Designing a minibinder against an actinomycete maleylpyruvate isomerase metal-binding domain protein

A lone tryptophan, set in a proline-rich loop, is the most distinctive residue at this site. The target is an actinomycete protein containing a mycothiol-dependent maleylpyruvate isomerase metal-binding domain, and the binder has 66 residues. All structures and binding effects here are computed from modelled interfaces, and none is measured.

Target sequence: MTEADVRAVIAEQRRYLTEVLGGLDEAGWDSPTLCEGWRVREVVAHITMPYRLSLPGFVLGMIKARGNFNRMSDRSARADAARLTSSQLLTCLHDNVNHPWKPPGGGFVGALSHDVIHGLDITVGLGLDDVLPEHRIRPVLESVQPKQVKYFGVDLTGVQLRADDLDWTYGTGTPLTGRAQDLLLVLCGRTLPAGHLHGPAADRFSAVG

Starting binder: MKRAEMSDEEMLEFIEFMLSLLIDYLKSKANNGDDDDEDEEFDEVMEEMAPYFKDKGLENFFFFFF

Co-folded model of the target and the binder:
Amino acid sequence: MTEADVRAVIAEQRRYLTEVLGGLDEAGWDSPTLCEGWRVREVVAHITMPYRLSLPGFVLGMIKARGNFNRMSDRSARADAARLTSSQLLTCLHDNVNHPWKPPGGGFVGALSHDVIHGLDITVGLGLDDVLPEHRIRPVLESVQPKQVKYFGVDLTGVQLRADDLDWTYGTGTPLTGRAQDLLLVLCGRTLPAGHLHGPAADRFSAVG
Amino acid sequence: MKRAEMSDEEMLEFIEFMLSLLIDYLKSKANNGDDDDEDEEFDEVMEEMAPYFKDKGLENFFFFFF
């Protein structure tokens, strides 16, 4: 894929998420997501943070978080979700569909991954039946590295992730099956709702019903 | 997940690095004046951070975005 192709897919994902969020009332914005401790509003604050963040603000935030980027991100998401209304958060996403932000070292595929994974934290967390099209999720699936899986602390020893809605597998061993988007969330350390994953290892990665 | 805490000396080194990035950024803006390339300069500074974090064993910083 060219850079322009990836940026077009990013814009597609951001427009899609804008439409989903535009359909929510405040109870929806206050609903939990697959990001533990973050409601929809915190996740959207996190998604849109790169559009608001200045270098001085980033430097100060990292210093306050003692170099711990997860702590900085959590503090920023909570602070911005408390400070900004759902309408302001939605407008920020809407106005930045074409924003050229990319994570350091991750490129535009990294930016797409950010938007797709956190978008799924919202849509799967809300129990929506939406399934991302293959052209949007496959670049994200193919970009997953063992370092990322280790970072999230996901133990896949003896387990092969096997998508049932497109041709994709990850790892070796006893099959853990489900939609590719649910398996992406497993790779990112999320706990899936009951009924999303199948196989002998499914209970290890699923919420208790 | 579990994270290592920095010692006081490691923290000072980190703060010096972050401030040096900010100082270099501000010097670049002062030399180039006020223009609309601000986002590109920010992105360039962010890309310069990747080797520093890798050299300090913090390369997983990039995976945090997910």

The starting binder, which has no reliable docked pose, is the first template. Each variant is made from the current template and replaces it only if predicted to bind better. Mutated positions always belong to the binder.

With F to W at position 61 and F to Y at position 64, the binder is predicted to match the template. Both mutations keep an aromatic ring in the C-terminal tail while adding a hydrogen-bonding group. No dependable pose emerges, and the template stays.

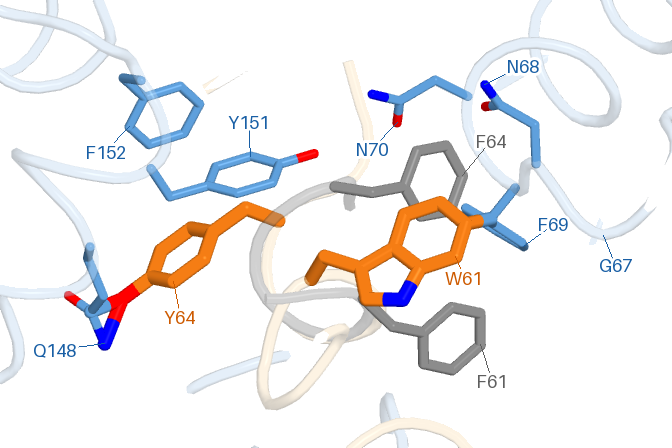
F to W at position 61 and F to Y at position 64 near target F69, N70 and Y151, with old side chains gray, new ones orange and target residues blue. Throughout, dashed lines are the polar contacts of just the one model drawn; only those that persist from model to model count as bonds in the text.

Combining M to I at position 6, F to M at position 42 and F to W at position 63 is expected to impair binding. The second helix loses a ring and the tail gets a larger one, but neither design docks convincingly, so contacts cannot explain the drop.

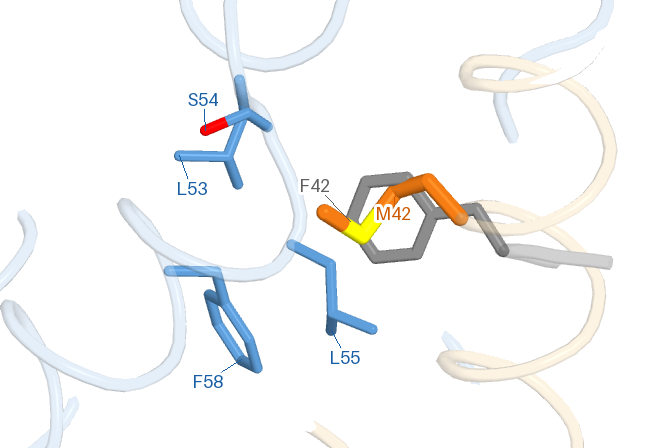
F to M at position 42, with target L53, S54, L55 and F58.

For L to F at position 22 with F to A at position 42, computed affinity is lower than the template's. This adds bulk to the first helix and strips it from the second. The pose remains uncertain, leaving the cause open.

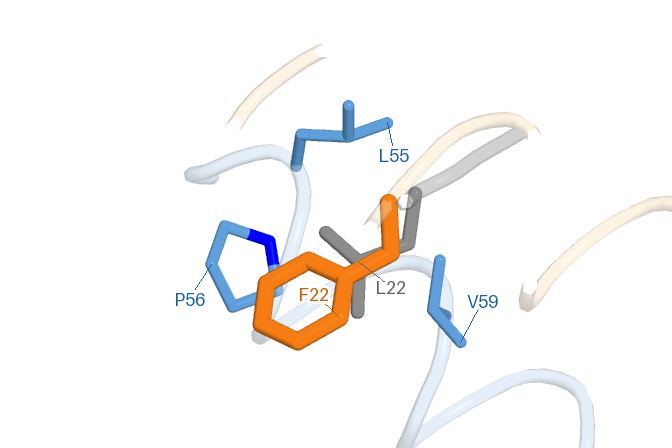
L to F at position 22, with target L55, P56 and V59.

Predicted affinity for the variant with M to W at position 18 and F to N at position 63 goes down. The first helix gains a bulky indole and the tail trades a ring for a polar amide, again without trustworthy contacts to interpret.

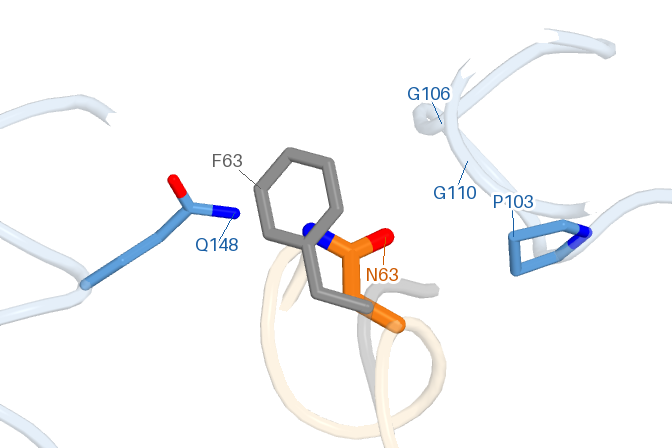
F to N at position 63, with the old binder laid onto the new pose near target P103, G106 and Q148.

The predicted effect of F to L at position 62 and F to Y at position 64 is that binding gets neither stronger nor weaker. Tyrosine at 64 has now appeared twice without settling the pose. The starting binder remains the template.

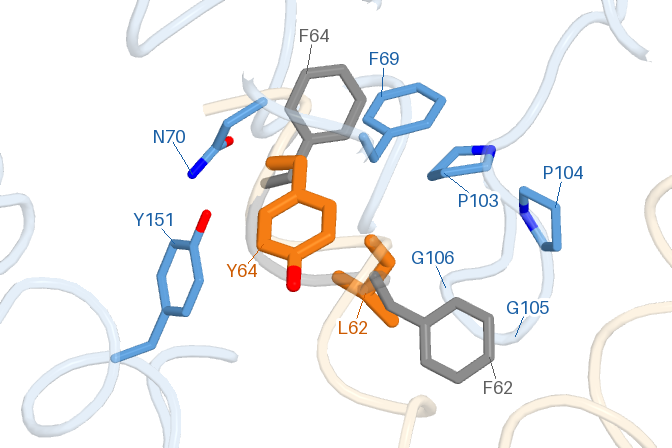
F to L at position 62 and F to Y at position 64, with target F69, P103, P104 and Y151.

The pairing of D to F at position 39 and F to W at position 64 is worth a look, because it improves predicted binding. A credible pose appears. F39, in the second helix, rests against target H99, P100 and W101, while W64 in the tail meets target N70. Those three target rings plausibly suit a phenyl group better than a carboxylate, though either mutation could be responsible. This becomes the template.

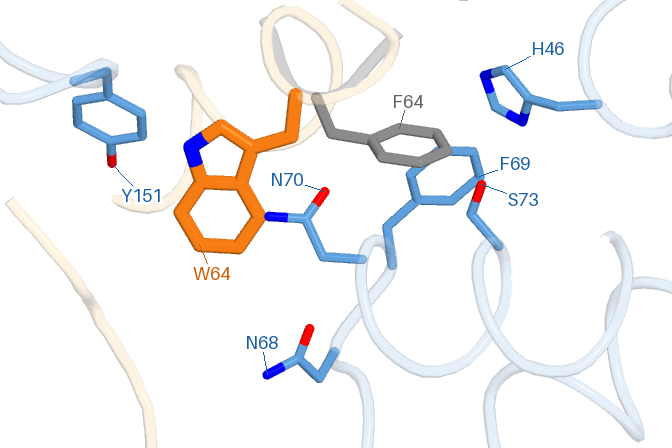
F to W at position 64, with target N68, F69 and N70.

With E to A at position 5, Y to N at position 25 and F to L at position 61, the binder is predicted to fall far short of the template. E5 only grazes target R71 in the template, but Y25 lies against target L55 and F61 against target M62 and F69. The variant has no reliable pose, perhaps because two rings covering hydrophobic surface go at once.

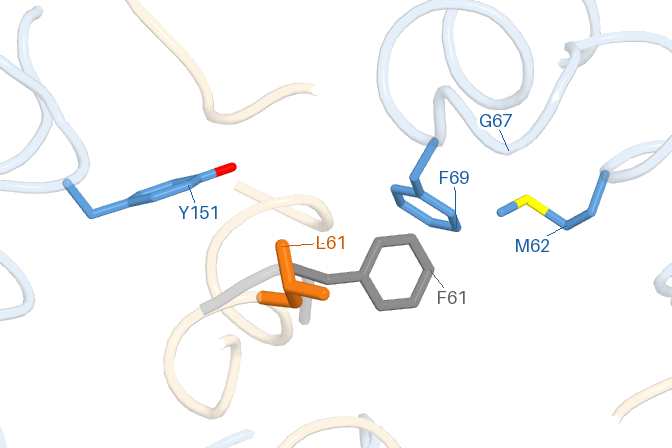
F to L at position 61, with target M62, G67 and F69.

Together, E to D at position 5, F to H at position 42 and F to A at position 61 are expected to weaken binding. Docking again becomes uncertain. Histidine is more polar than the phenylalanine lying on target S54 and L55, and alanine offers little to target M62 and F69. Shrinking F61 is a shared suspect with the previous variant.

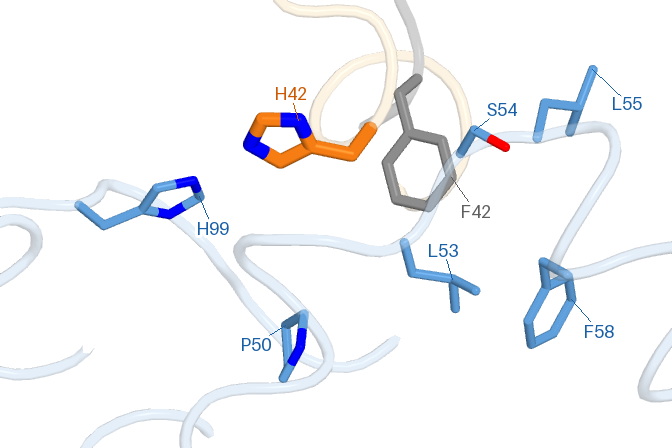
F to H at position 42, with target L53, S54 and L55.

For L to A at position 22 with F to P at position 39, modelled affinity is below the template's. L22 covers target P56 and V59, and F39 sits on the target's W101 loop. Alanine has less reach, and proline removes the aromatic ring and may disturb the helix. Either could explain why the pose is no longer dependable.

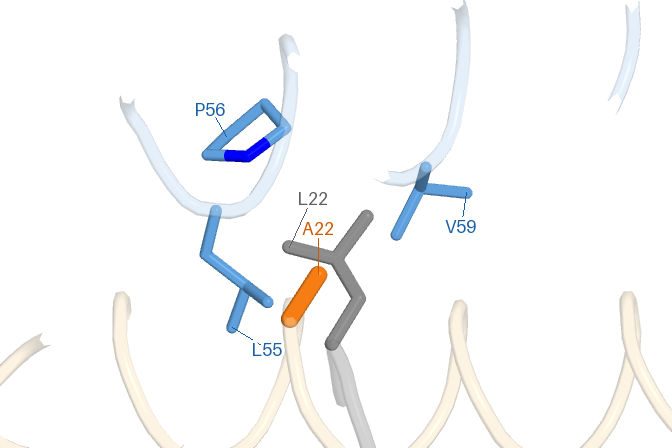
L to A at position 22, with target L55, P56 and V59.

Predicted affinity for the variant with M to F at position 11, F to V at position 63 and F to I at position 65 goes up sharply. The binder shifts on the target. In the first helix, F11 keeps the methionine's contact with target R66 and adds target I63. Position 63 moves from target K147 and Q148 to Y151. I65 only brushes target Q148 and F152, giving up packing on target F69, W101, P103 and P104 and backbone hydrogen bonds to target H46 and H118.

Elsewhere, binder D8 gains a salt bridge with target R66, M6 meets target G67 and F61 meets target N68, while N60 leaves target Y151 and F66 leaves target S113 and H114. Smaller tail residues may permit a better overall fit, but no mutation is isolated. All three carry forward.

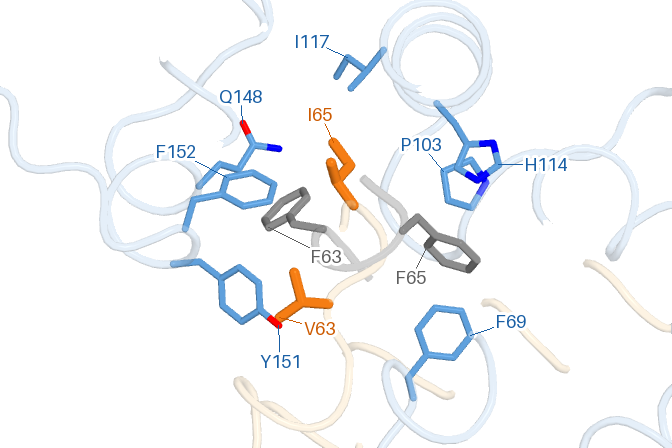
F to V at position 63 and F to I at position 65, with target Q148, Y151 and F152.

The predicted effect of A to M at position 4 and F to K at position 42 is stronger binding. Position 4 goes from skimming target N68 and R71 to making a backbone hydrogen bond with N68. Where F42 lay on target S54 and L55, K42 still packs on L55 and also hydrogen bonds to the backbone of target P50 and L53. Lysine seems suited here because its carbon chain can cover leucine while its amine reaches carbonyls. Binder M46 also gains target L55, and N60 regains target Y151. The pair shares the credit and enters the template.

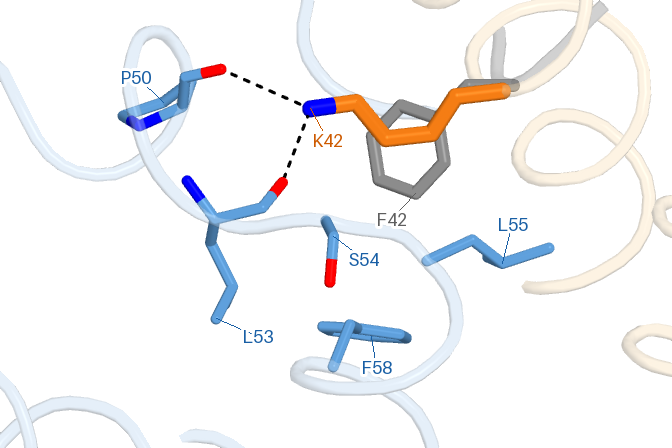
F to K at position 42, with target P50, L53 and L55.

The set of K to R at position 2, F to Y at position 61 and F to L at position 66 is worth a look, because it impairs predicted binding. R2 loses the lysine's packing and hydrogen bond at target Y151. Y61 keeps the backbone hydrogen bond with target F69 but loses target G67. F66 nestles against target I117, F152 and C188, whereas L66 keeps only F152 and picks up target N70. Binder W64 also loses target M49. These conservative mutations seem to loosen both ends of the binder, and none is kept.

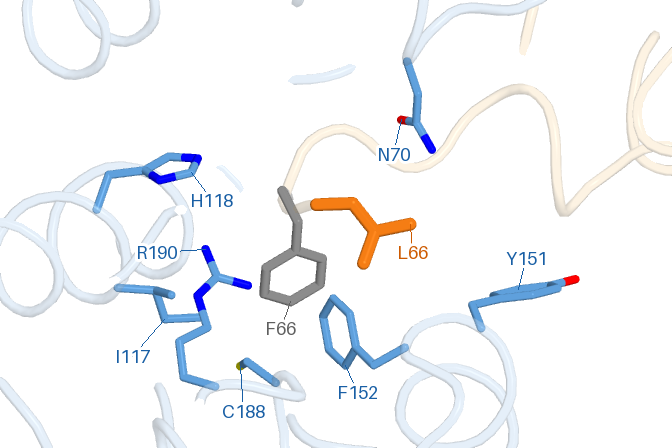
F to L at position 66, with target N70, I117, F152 and C188.

With F to L at position 14, L to V at position 21 and F to W at position 66, the binder is predicted to underperform the template badly. L14 loses target M62 and hardly reaches target G67, and V21 gives up a marginal contact with target L55. W66 makes a backbone hydrogen bond to target H118 but, like leucine, trades target I117 and C188 for N70. That hydrophobic spot may fit phenylalanine's shape specifically. The salt bridge from binder E47 to target K102 goes too.

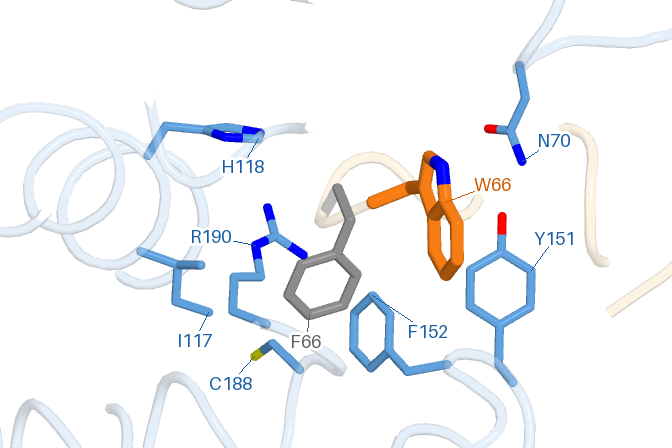
F to W at position 66, with target N70, I117, H118 and F152.

Combining E to Q at position 5 with F to E at position 66 is expected to do severe damage to binding. Neutral Q5 loses the salt bridge to target R71. E66 hydrogen bonds to target N70 and Y151, with a backbone hydrogen bond to target R190, yet abandons target I117 and C188. The new polar contacts apparently cannot repay the lost charge pair and hydrophobic packing.

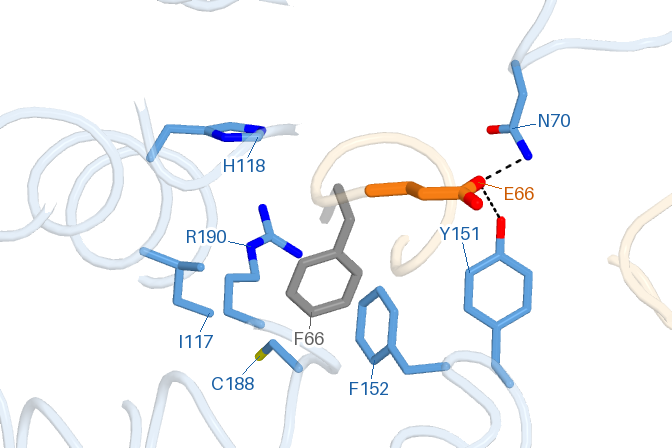
F to E at position 66, with target N70, Y151, F152 and R190.

For F to M at position 11 with K to V at position 42, predicted affinity is lower than the template's. M11 retains target I63 and R66. V42 packs on target L53, S54 and L55 but has no amine for lysine's hydrogen bonds, which makes it the more obvious suspect. However, binder D8 and D43 also lose their salt bridges to target R66 and K102, while E5 gains one to R66. The template stays.

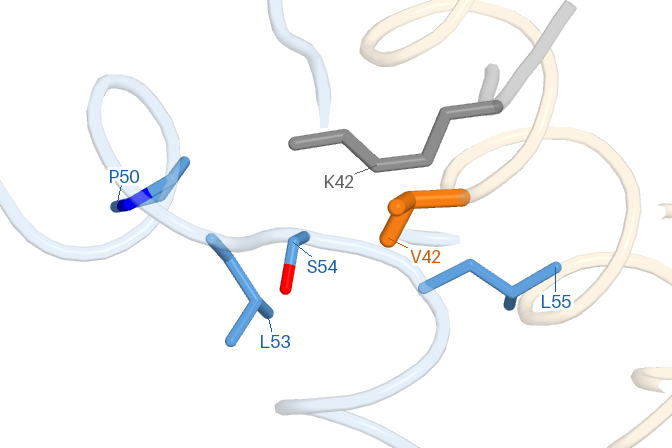
K to V at position 42, with target P50, L53, S54 and L55.

Predicted affinity for the variant with F to M at position 14 and M to E at position 46 drops steeply. In the template, F14 covers target M62 and G67, and M46 lies among target L55, F58 and P104. The variant has no reliable pose. Putting a carboxylate in that nonpolar patch is probably costly, and losing the ring at 14 may add to it.

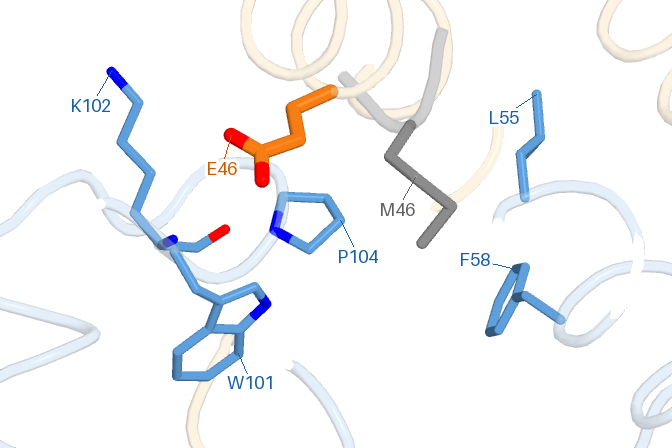
M to E at position 46, with target L55, F58 and P104.

The predicted effect of F to N at position 14 and F to T at position 66 is much weaker binding. N14 makes no lasting contact, and T66 exchanges target I117, F152 and C188 for hydrogen bonds to target N70 and Y151. The binder shifts, pulling M18 off target F58 and V59 and F39 off target W101. Small polar groups seem unable to replace these two rings, and the variant is dropped.

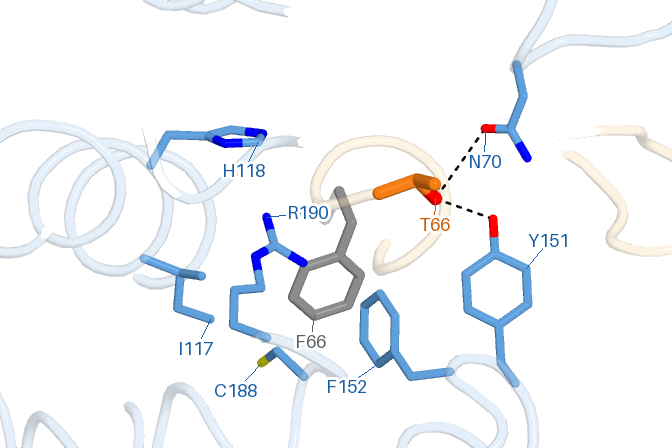
F to T at position 66, with target N70, I117, Y151 and F152.

The best design is therefore the template completed by A to M at position 4 and F to K at position 42. It also carries F11, F39, V63, W64 and I65, has a confidently modelled interface, and is predicted to bind far better than the start.

Final binder: MKRMEMSDEEFLEFIEFMLSLLIDYLKSKANNGDDDDEFEEKDEVMEEMAPYFKDKGLENFFVWIF

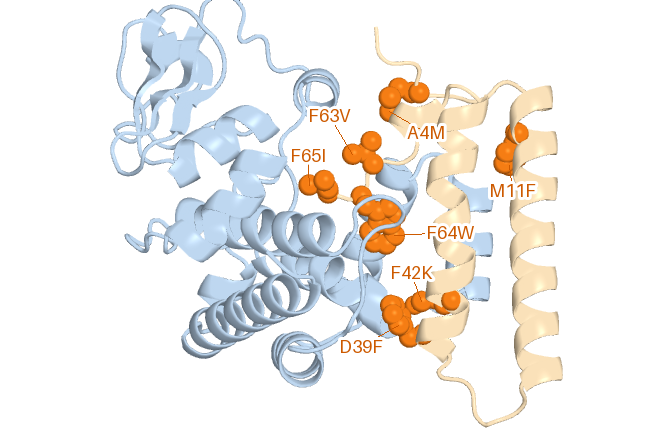
The final complex, with the target pale blue, the binder pale orange and side chains that differ from the start as orange spheres.

The predictions favor broad hydrophobic coverage of this target, though every variant combines mutations, so individual preferences are inferences. On the first helix, binder F11, F14, I15, M18, L22 and Y25 cover the target stretch from L55 to G67. The second helix supplies an aromatic F39 for the W101 loop and a nonpolar M46 for target L55, F58 and P104. In the tail, F61 lies on target G67 and N68, W64 sits among target M49, P50, F69, W101, P103 and P104, and F66 meets target I117, F152 and C188. Smaller branched residues serve at 63 and 65.

Favored polar groups have specific partners: binder K42 with the backbone of target P50 and L53, K2 with target Y151, E5 with target R71, D8 with target R66, and D43 and E47 with target K102. The predictions argue against replacing F14 or F66, even with other hydrophobic residues, and against shrinking F61, putting proline at 39 or placing a negative charge at 46. Above all, they disfavor trading hydrophobic packing at the binder's C-terminus for extra hydrogen bonds.